# A nanobody against a MarR-type protein, mutation by mutation

The starting nanobody lies along a helix near the C terminus of its target, a bacterial HTH MarR-type domain-containing protein, and reaches across to a neighbouring loop.

Target sequence: MHEKLPHSNREMFSLLSDLSRAVRCCQQEAVFCEDLTFSQFFILDLVAEKGQLRLSELHKILSVDKSTTTRLVSPLVKQGLVRRLKSNQDSRAITLALTKEGESVRKRVWACISRFVDVIQTGIPEKKRAEVYKGVKIFLHAMWNACAAGPCRV

Starting nanobody: QVQLQESGGGLVQAGESLRLSCAASGGTLSIRYMGWFRQAPGKEREFVASILSWSGSTYAMDFVKGRFTISRDNSKNTLYLQMNSLKPEDTAVYYCAAVSVTNVGGRRRAKPYWGQGTQVTVSS

The two are predicted to dock like this:
Amino acid sequence: MHEKLPHSNREMFSLLSDLSRAVRCCQQEAVFCEDLTFSQFFILDLVAEKGQLRLSELHKILSVDKSTTTRLVSPLVKQGLVRRLKSNQDSRAITLALTKEGESVRKRVWACISRFVDVIQTGIPEKKRAEVYKGVKIFLHAMWNACAAGPCRV
Amino acid sequence: QVQLQESGGGLVQAGESLRLSCAASGGTLSIRYMGWFRQAPGKEREFVASILSWSGSTYAMDFVKGRFTISRDNSKNTLYLQMNSLKPEDTAVYYCAAVSVTNVGGRRRAKPYWGQGTQVTVSS
């Protein structure tokens, strides 16, 4: 402990807890049209960006285990949004690509996300929008710095 | 397991530039954050600058703002710190840090990794 801080540890913990719950709510609720989660939309968007994407790379990009990746992808395949492509080289090499319906759904979900983000921004006073965005960016880096500096040393 | 190796340190005159590199190897696809910290003799380690993997967002502390630029090579898993207009007070051991996030058994786990550091000495 060294210099005086503007907010107590209790205040900071409450802020972090509320932020975590707000983000989790968005990720757990189908708040976007088409009943897709943030993670499922991210998968569609990523596959679209790359054109084709190996399942093994998707698991690493998402930073989740392979079973979790399969659980996220399987509904997308079942809904006809993503298809699995056979590899001529190796039966264990599964590649993902968007279907035409997958591209269409991706665009509609992006429109829903855009409307959601617009509501967030309009909820911030116009004069403060740039300041709030910058403040959140600083806060995010501070959170990651704390993670990097290490866990409790006790 | 992620390994970090810093390079590019050395002895320079005030006003000169250096570019530090941090090569990451091992499980690098799960890295969500990389940053530079420094520790001067007799002082505590302090944050310098960082970059987030997803967005590419960067942030640098005010004491280096405008002089140091952090960047990352998308293809090589290498973090850089371009250090311009160096001052004697920038003399320190510079450490690369990364935070890896993986999902193990249904739980997300964040783990920090550190390099061994590279010495930067700025003489007046």

All structures and binding outcomes here are computed, not measured. Numbering runs sequentially along each chain rather than following an antibody scheme.

On the target helix, His141 meets the binder's CDR2 residues Ser50, Leu52, Ser57 and Tyr59. Target Trp144 is surrounded by binder Arg32, Tyr33, Leu52, Val99 and Val101, while the framework helps cover target Asn145 and Ala148. Binder Arg32 and Asn103 reach the target loop at Ser63 and Val64.

## Step 1. Phenylalanine in place of Leu52

The predicted effect of phenylalanine in place of Leu52 is severely detrimental. The leucine nestles against target Leu140, His141 and Trp144, whereas the mutant cannot be placed reliably. A flat, rigid ring probably fits this spot less well than a branched aliphatic chain.

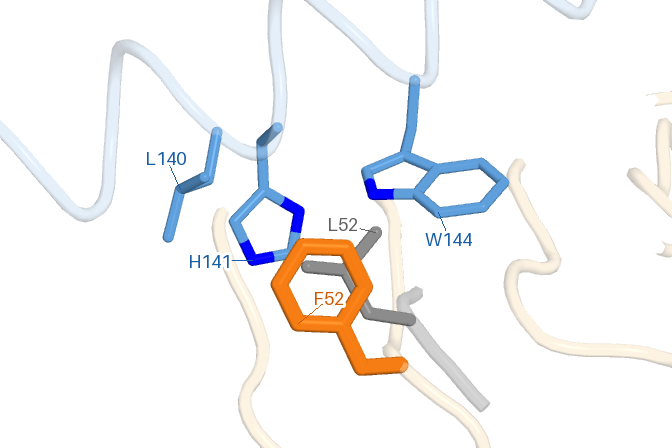
Phenylalanine (orange) in place of binder Leu52 (gray), with target Leu140, His141 and Trp144 in blue. These views use one predicted model apiece and draw its polar contacts as dashes; a bond that most other predictions lack is treated as absent in the text.

## Step 2. Aspartate in place of Ser50

Our model estimates that aspartate in place of Ser50 diminishes binding. Serine hydrogen-bonds to target His141 and Asn145; aspartate holds only the histidine, and binder Trp54 leaves target Phe42. Partly burying a carboxylate may cost more than its bonding repays.

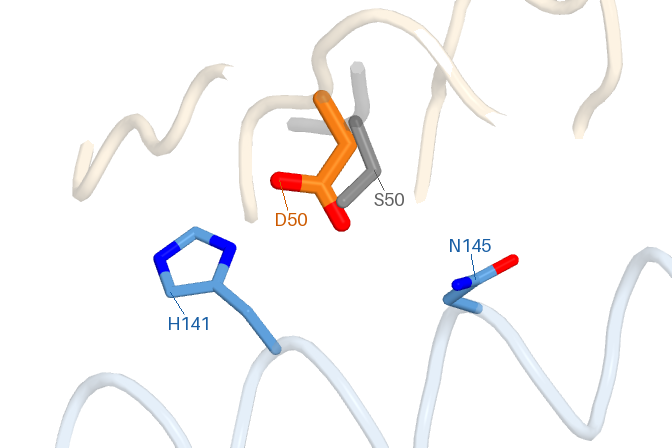
Aspartate in place of Ser50, with target His141 and Asn145.

## Step 3. Phenylalanine in place of Trp54

With phenylalanine in place of Trp54, binding is expected to go up. Both rings lie against target Phe42, so the contacts alone do not explain the gain, though the smaller ring may fit more comfortably. This mutation is carried forward.

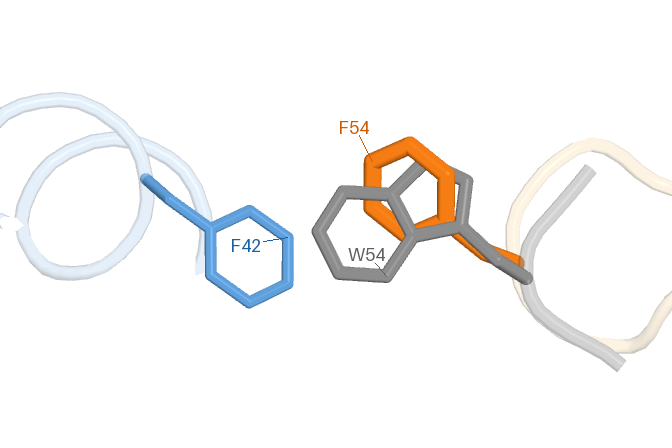
Phenylalanine in place of Trp54, with target Phe42.

## Step 4. Arginine in place of Ser50

Owing to arginine in place of Ser50, the modelled complex is far weaker than with the best design so far. The serine's hydroxyl bonds to target His141, but the mutant has no dependable placement. There is probably too little room for a long, charged side chain.

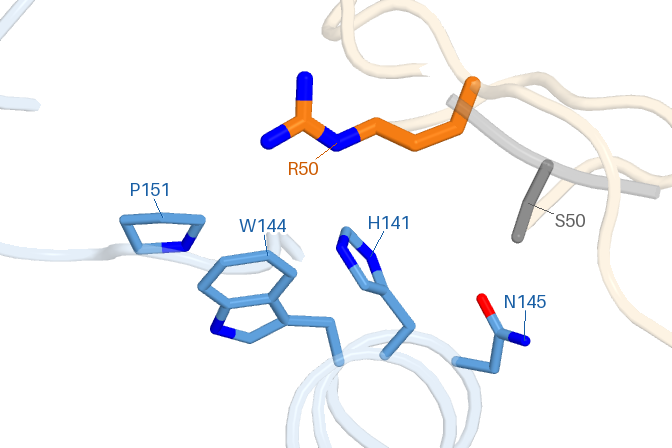
Arginine in place of Ser50, with target His141, Trp144, Asn145 and Pro151.

## Step 5. Arginine in place of Ser57

Arginine in place of Ser57 has a strongly detrimental effect on predicted binding. This serine also hydrogen-bonds to target His141, and again no convincing complex emerges. The histidine's surroundings seem to prefer small polar partners.

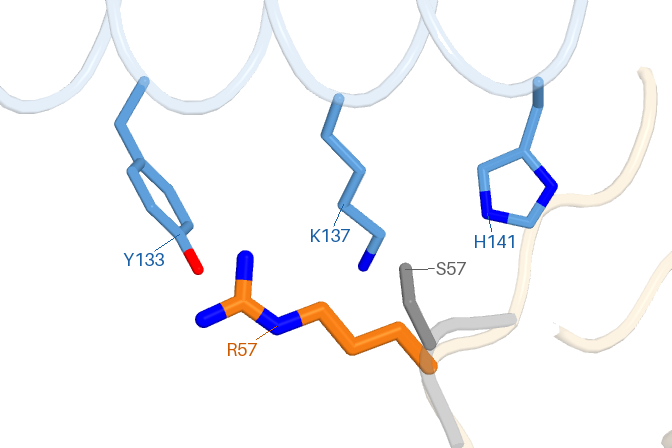
Arginine in place of Ser57, overlaid on the earlier design's pose, with target Tyr133, Lys137 and His141.

## Step 6. Serine in place of Leu52

The model estimates that serine in place of Leu52 greatly diminishes binding, and it leaves the binder's position uncertain. Serine presumably cannot supply leucine's hydrophobic cover over target Leu140, His141 and Trp144. Shrinking this residue fails, as enlarging it does.

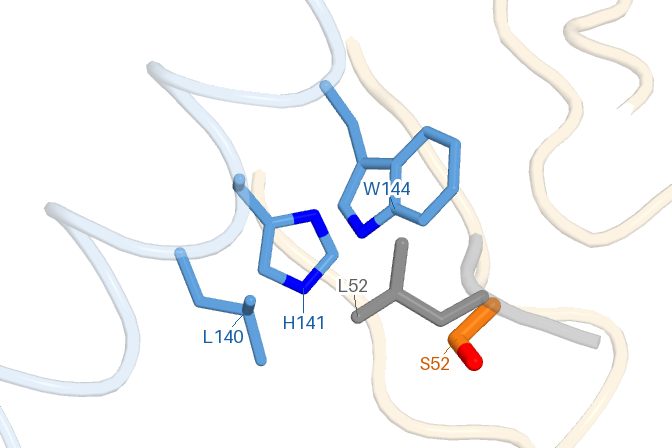
Serine in place of Leu52, overlaid on the earlier design's pose, with target Leu140, His141 and Trp144.

## Step 7. Phenylalanine in place of Asn103

If we put phenylalanine in place of Asn103, predicted binding goes up. The CDR3 asparagine rests only on target Val64, while the ring spans Ser63, Val64 and Asp65, plausibly burying more of that loop. Binder Leu29 also gains target Ile61 and binder Arg32 bonds to the backbone of target Lys60, although framework Phe37 leaves target Ala148. The best design so far now carries Phe54 and Phe103.

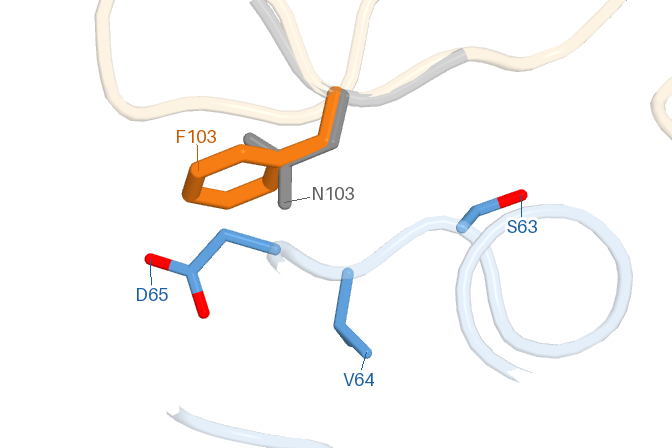
Phenylalanine in place of Asn103, with target Ser63, Val64 and Asp65.

## Step 8. Glutamate in place of Arg108

With glutamate in place of Arg108, the computed complex weakens. In the best design so far, this arginine hydrogen-bonds to the backbone of target Leu62 and Ser63. Glutamate only grazes them, likely because a carboxylate cannot donate to backbone carbonyls. Binder Leu29 and Arg32 also lose target Lys60.

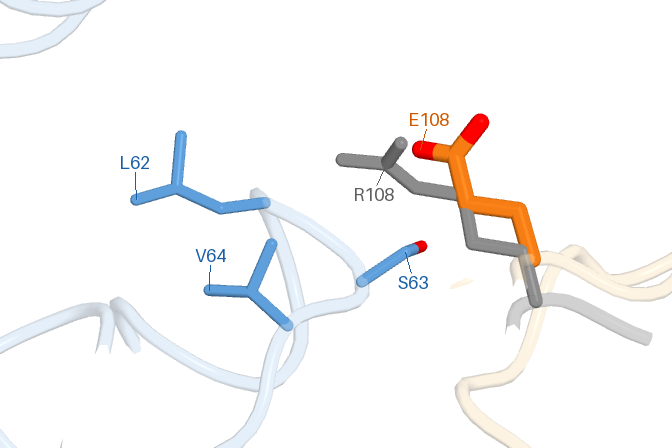
Glutamate in place of Arg108, with target Leu62, Ser63 and Val64.

## Step 9. Lysine in place of Arg32

The predicted effect of lysine in place of Arg32 is roughly neutral. Lysine still bonds to the backbone of target Ile61 and lies against Trp144, but gives up the bonds to target Lys60 and Ser63. New packing by binder Phe37 and Val101 may compensate. Arginine stays.

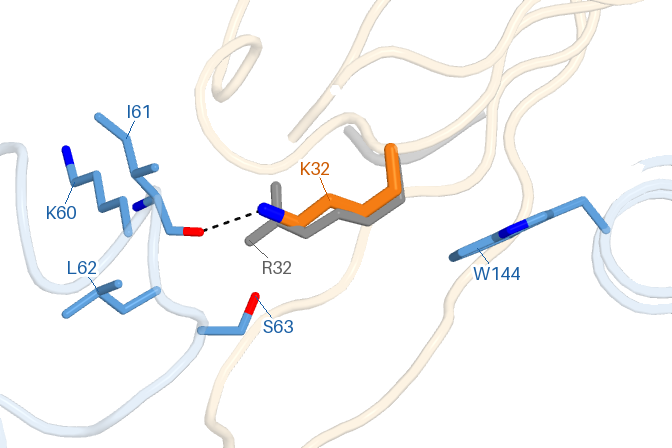
Lysine in place of Arg32, with target Lys60, Ile61, Leu62, Ser63 and Trp144.

## Step 10. Arginine in place of Ile51

Our model estimates that arginine in place of Ile51 hardly changes binding. Either residue merely brushes target His141, which probably explains the tolerance between two sensitive neighbours. The mutation is not kept.

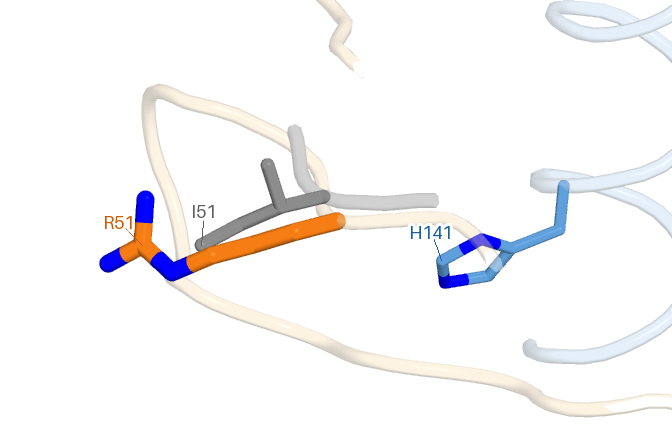
Arginine in place of Ile51, with target His141.

## Step 11. Tyrosine in place of Ser30

Put tyrosine in place of Ser30, and binding is expected to go down. The ring settles on target Lys60, which serine scarcely reaches. However, binder Phe103 and Arg108 stop packing against target Ser63, and Arg108 loses its bond to target Leu62. The new contact seems to come at the expense of better ones.

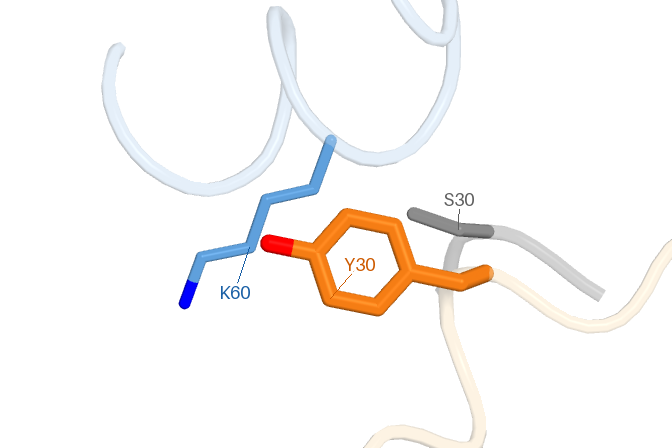
Tyrosine in place of Ser30, with target Lys60.

## Step 12. Tyrosine in place of Leu52

Owing to tyrosine in place of Leu52, the modelled complex weakens sharply. Tyrosine retains leucine's partners and even adds a hydrogen bond to target Trp144, while binder Tyr33 loses target Ala148. These contacts hardly explain so large a drop; as with phenylalanine, ring shape is the suspect.

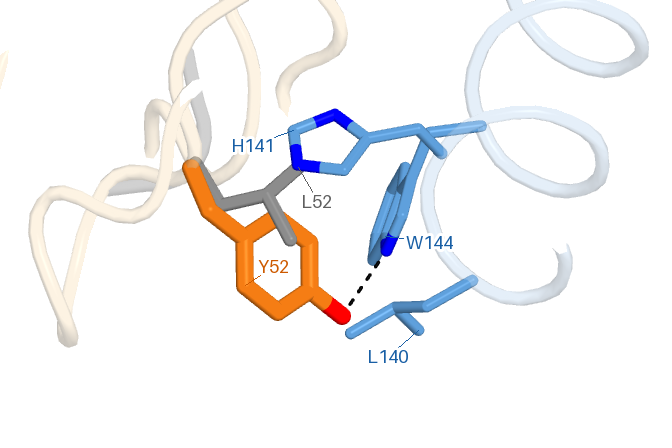
Tyrosine in place of Leu52, with target Leu140, His141 and Trp144.

## Step 13. Tryptophan in place of Val99

The computed effect of tryptophan in place of Val99 is very detrimental. Valine sits against target Trp144, Cys147 and Ala148; the indole trades Ala148 for Cys152. Binder Val101 loses both its packing against target Trp144 and its backbone bond to target Ser63, suggesting that the bulk displaces CDR3.

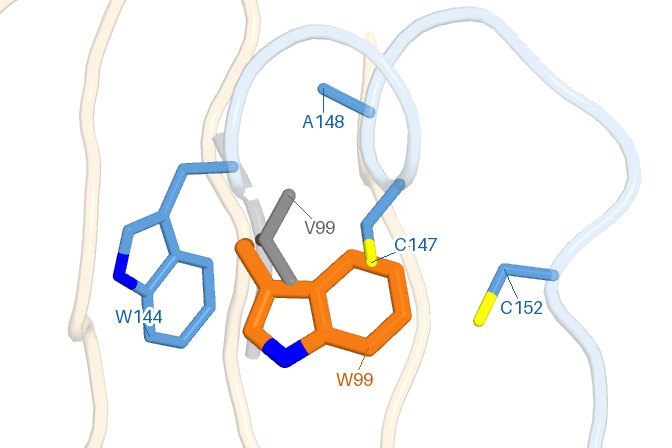
Tryptophan in place of Val99, with target Trp144, Cys147, Ala148 and Cys152.

## Step 14. Tyrosine in place of Ser57

By the model's estimate, tyrosine in place of Ser57 diminishes binding. Tyrosine bonds to target Tyr133 and leans on Lys137, but holds target His141 through a backbone bond instead of serine's side-chain bond. The short hydroxyl appears to be worth more than the added reach.

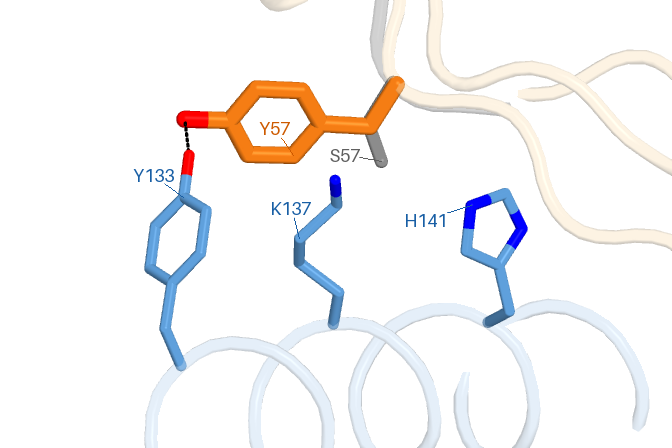
Tyrosine in place of Ser57, with target Tyr133, Lys137 and His141.

## Step 15. Glutamine in place of Ser50

If the binder carries glutamine in place of Ser50, predicted binding falls steeply. No trustworthy arrangement remains to compare with serine's bond to target His141. Since glutamine is neutral, and the shorter aspartate does less harm, size looks like the main constraint here.

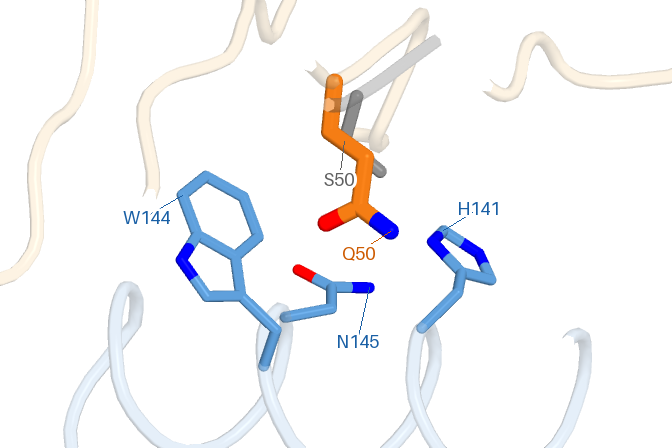
Glutamine in place of Ser50, with target His141, Trp144 and Asn145.

## Step 16. Serine in place of Arg32

With serine in place of Arg32, the predicted complex weakens. Serine still touches target Trp144 but makes none of arginine's hydrogen bonds to target Lys60, Ile61 and Ser63. Given that lysine is tolerated, this position seems to need a long, positively charged donor.

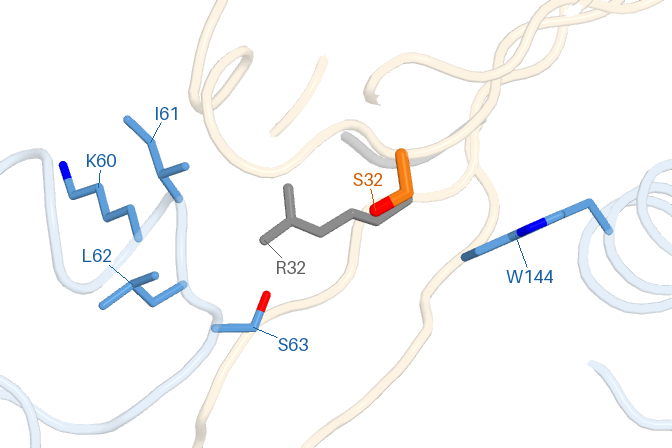
Serine in place of Arg32, with target Lys60, Ile61, Leu62, Ser63 and Trp144.

## Step 17. Aspartate in place of Tyr33

Aspartate in place of Tyr33 is highly detrimental to computed binding. Tyrosine covers target Trp144, Asn145 and Ala148 and hydrogen-bonds to the asparagine; aspartate engages only Trp144. The nanobody shifts, and its Leu29 comes away from target Glu57, Lys60 and Ile61. The ring probably helps set the binder's orientation.

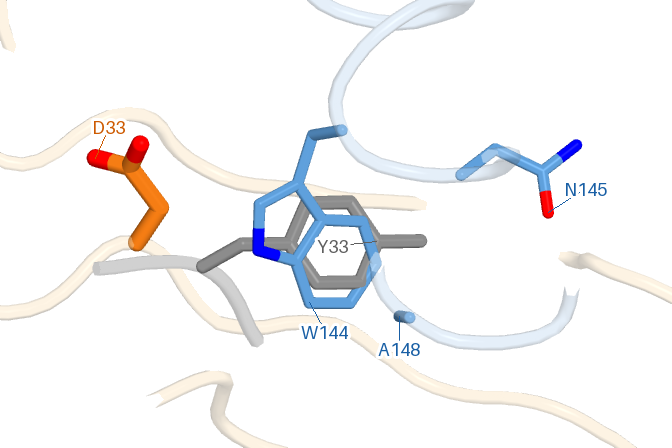
Aspartate in place of Tyr33, with target Trp144, Asn145 and Ala148.

## Step 18. Proline in place of Ala110

Our model estimates that proline in place of Ala110 leaves binding about the same. Neither residue makes a lasting contact with the target, and CDR3 apparently accommodates the stiffer backbone. Alanine stays.

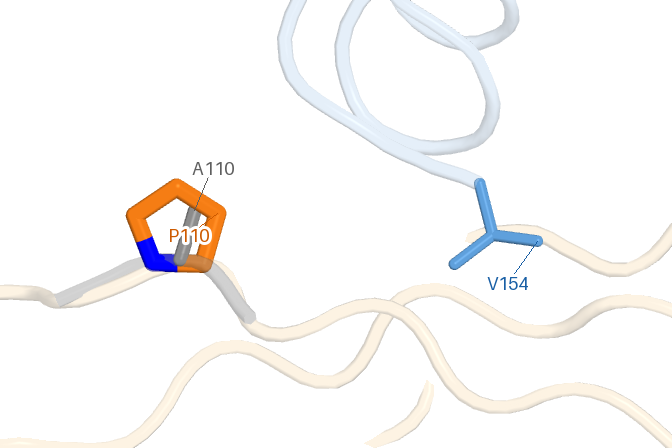
Proline in place of Ala110, with target Val154.

## The resulting design

The best design overall has phenylalanine in place of both Trp54 and Asn103. It is predicted to bind far better than the start, with a confidently modelled interface.

Final nanobody: QVQLQESGGGLVQAGESLRLSCAASGGTLSIRYMGWFRQAPGKEREFVASILSFSGSTYAMDFVKGRFTISRDNSKNTLYLQMNSLKPEDTAVYYCAAVSVTFVGGRRRAKPYWGQGTQVTVSS

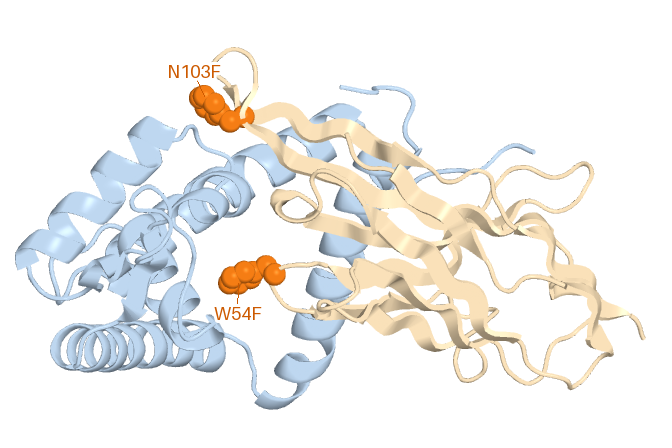
The final complex, with the target pale blue, the binder pale orange, and binder Phe54 and Phe103 as orange spheres.

## What this target wants

The predictions favor a close fit around target His141 and Trp144. On the binder, that means small hydroxyl side chains at 50 and 57, leucine at 52, tyrosine at 33 and compact valine at 99. Along the target backbone from Lys60 to Ser63, they favor long, positive hydrogen-bond donors: arginine or lysine at binder position 32, and arginine at 108.

The predicted gains lie outside that core, where binder Phe54 meets target Phe42 and binder Phe103 covers the target loop around Val64. The predictions argue against extra bulk at binder positions 30, 50, 52, 57 and 99, against trimming 32 or 52 to serine, and against acidic residues at 33, 50 and 108. Added contacts alone are a poor guide, since several mutations make new ones and still lower predicted binding.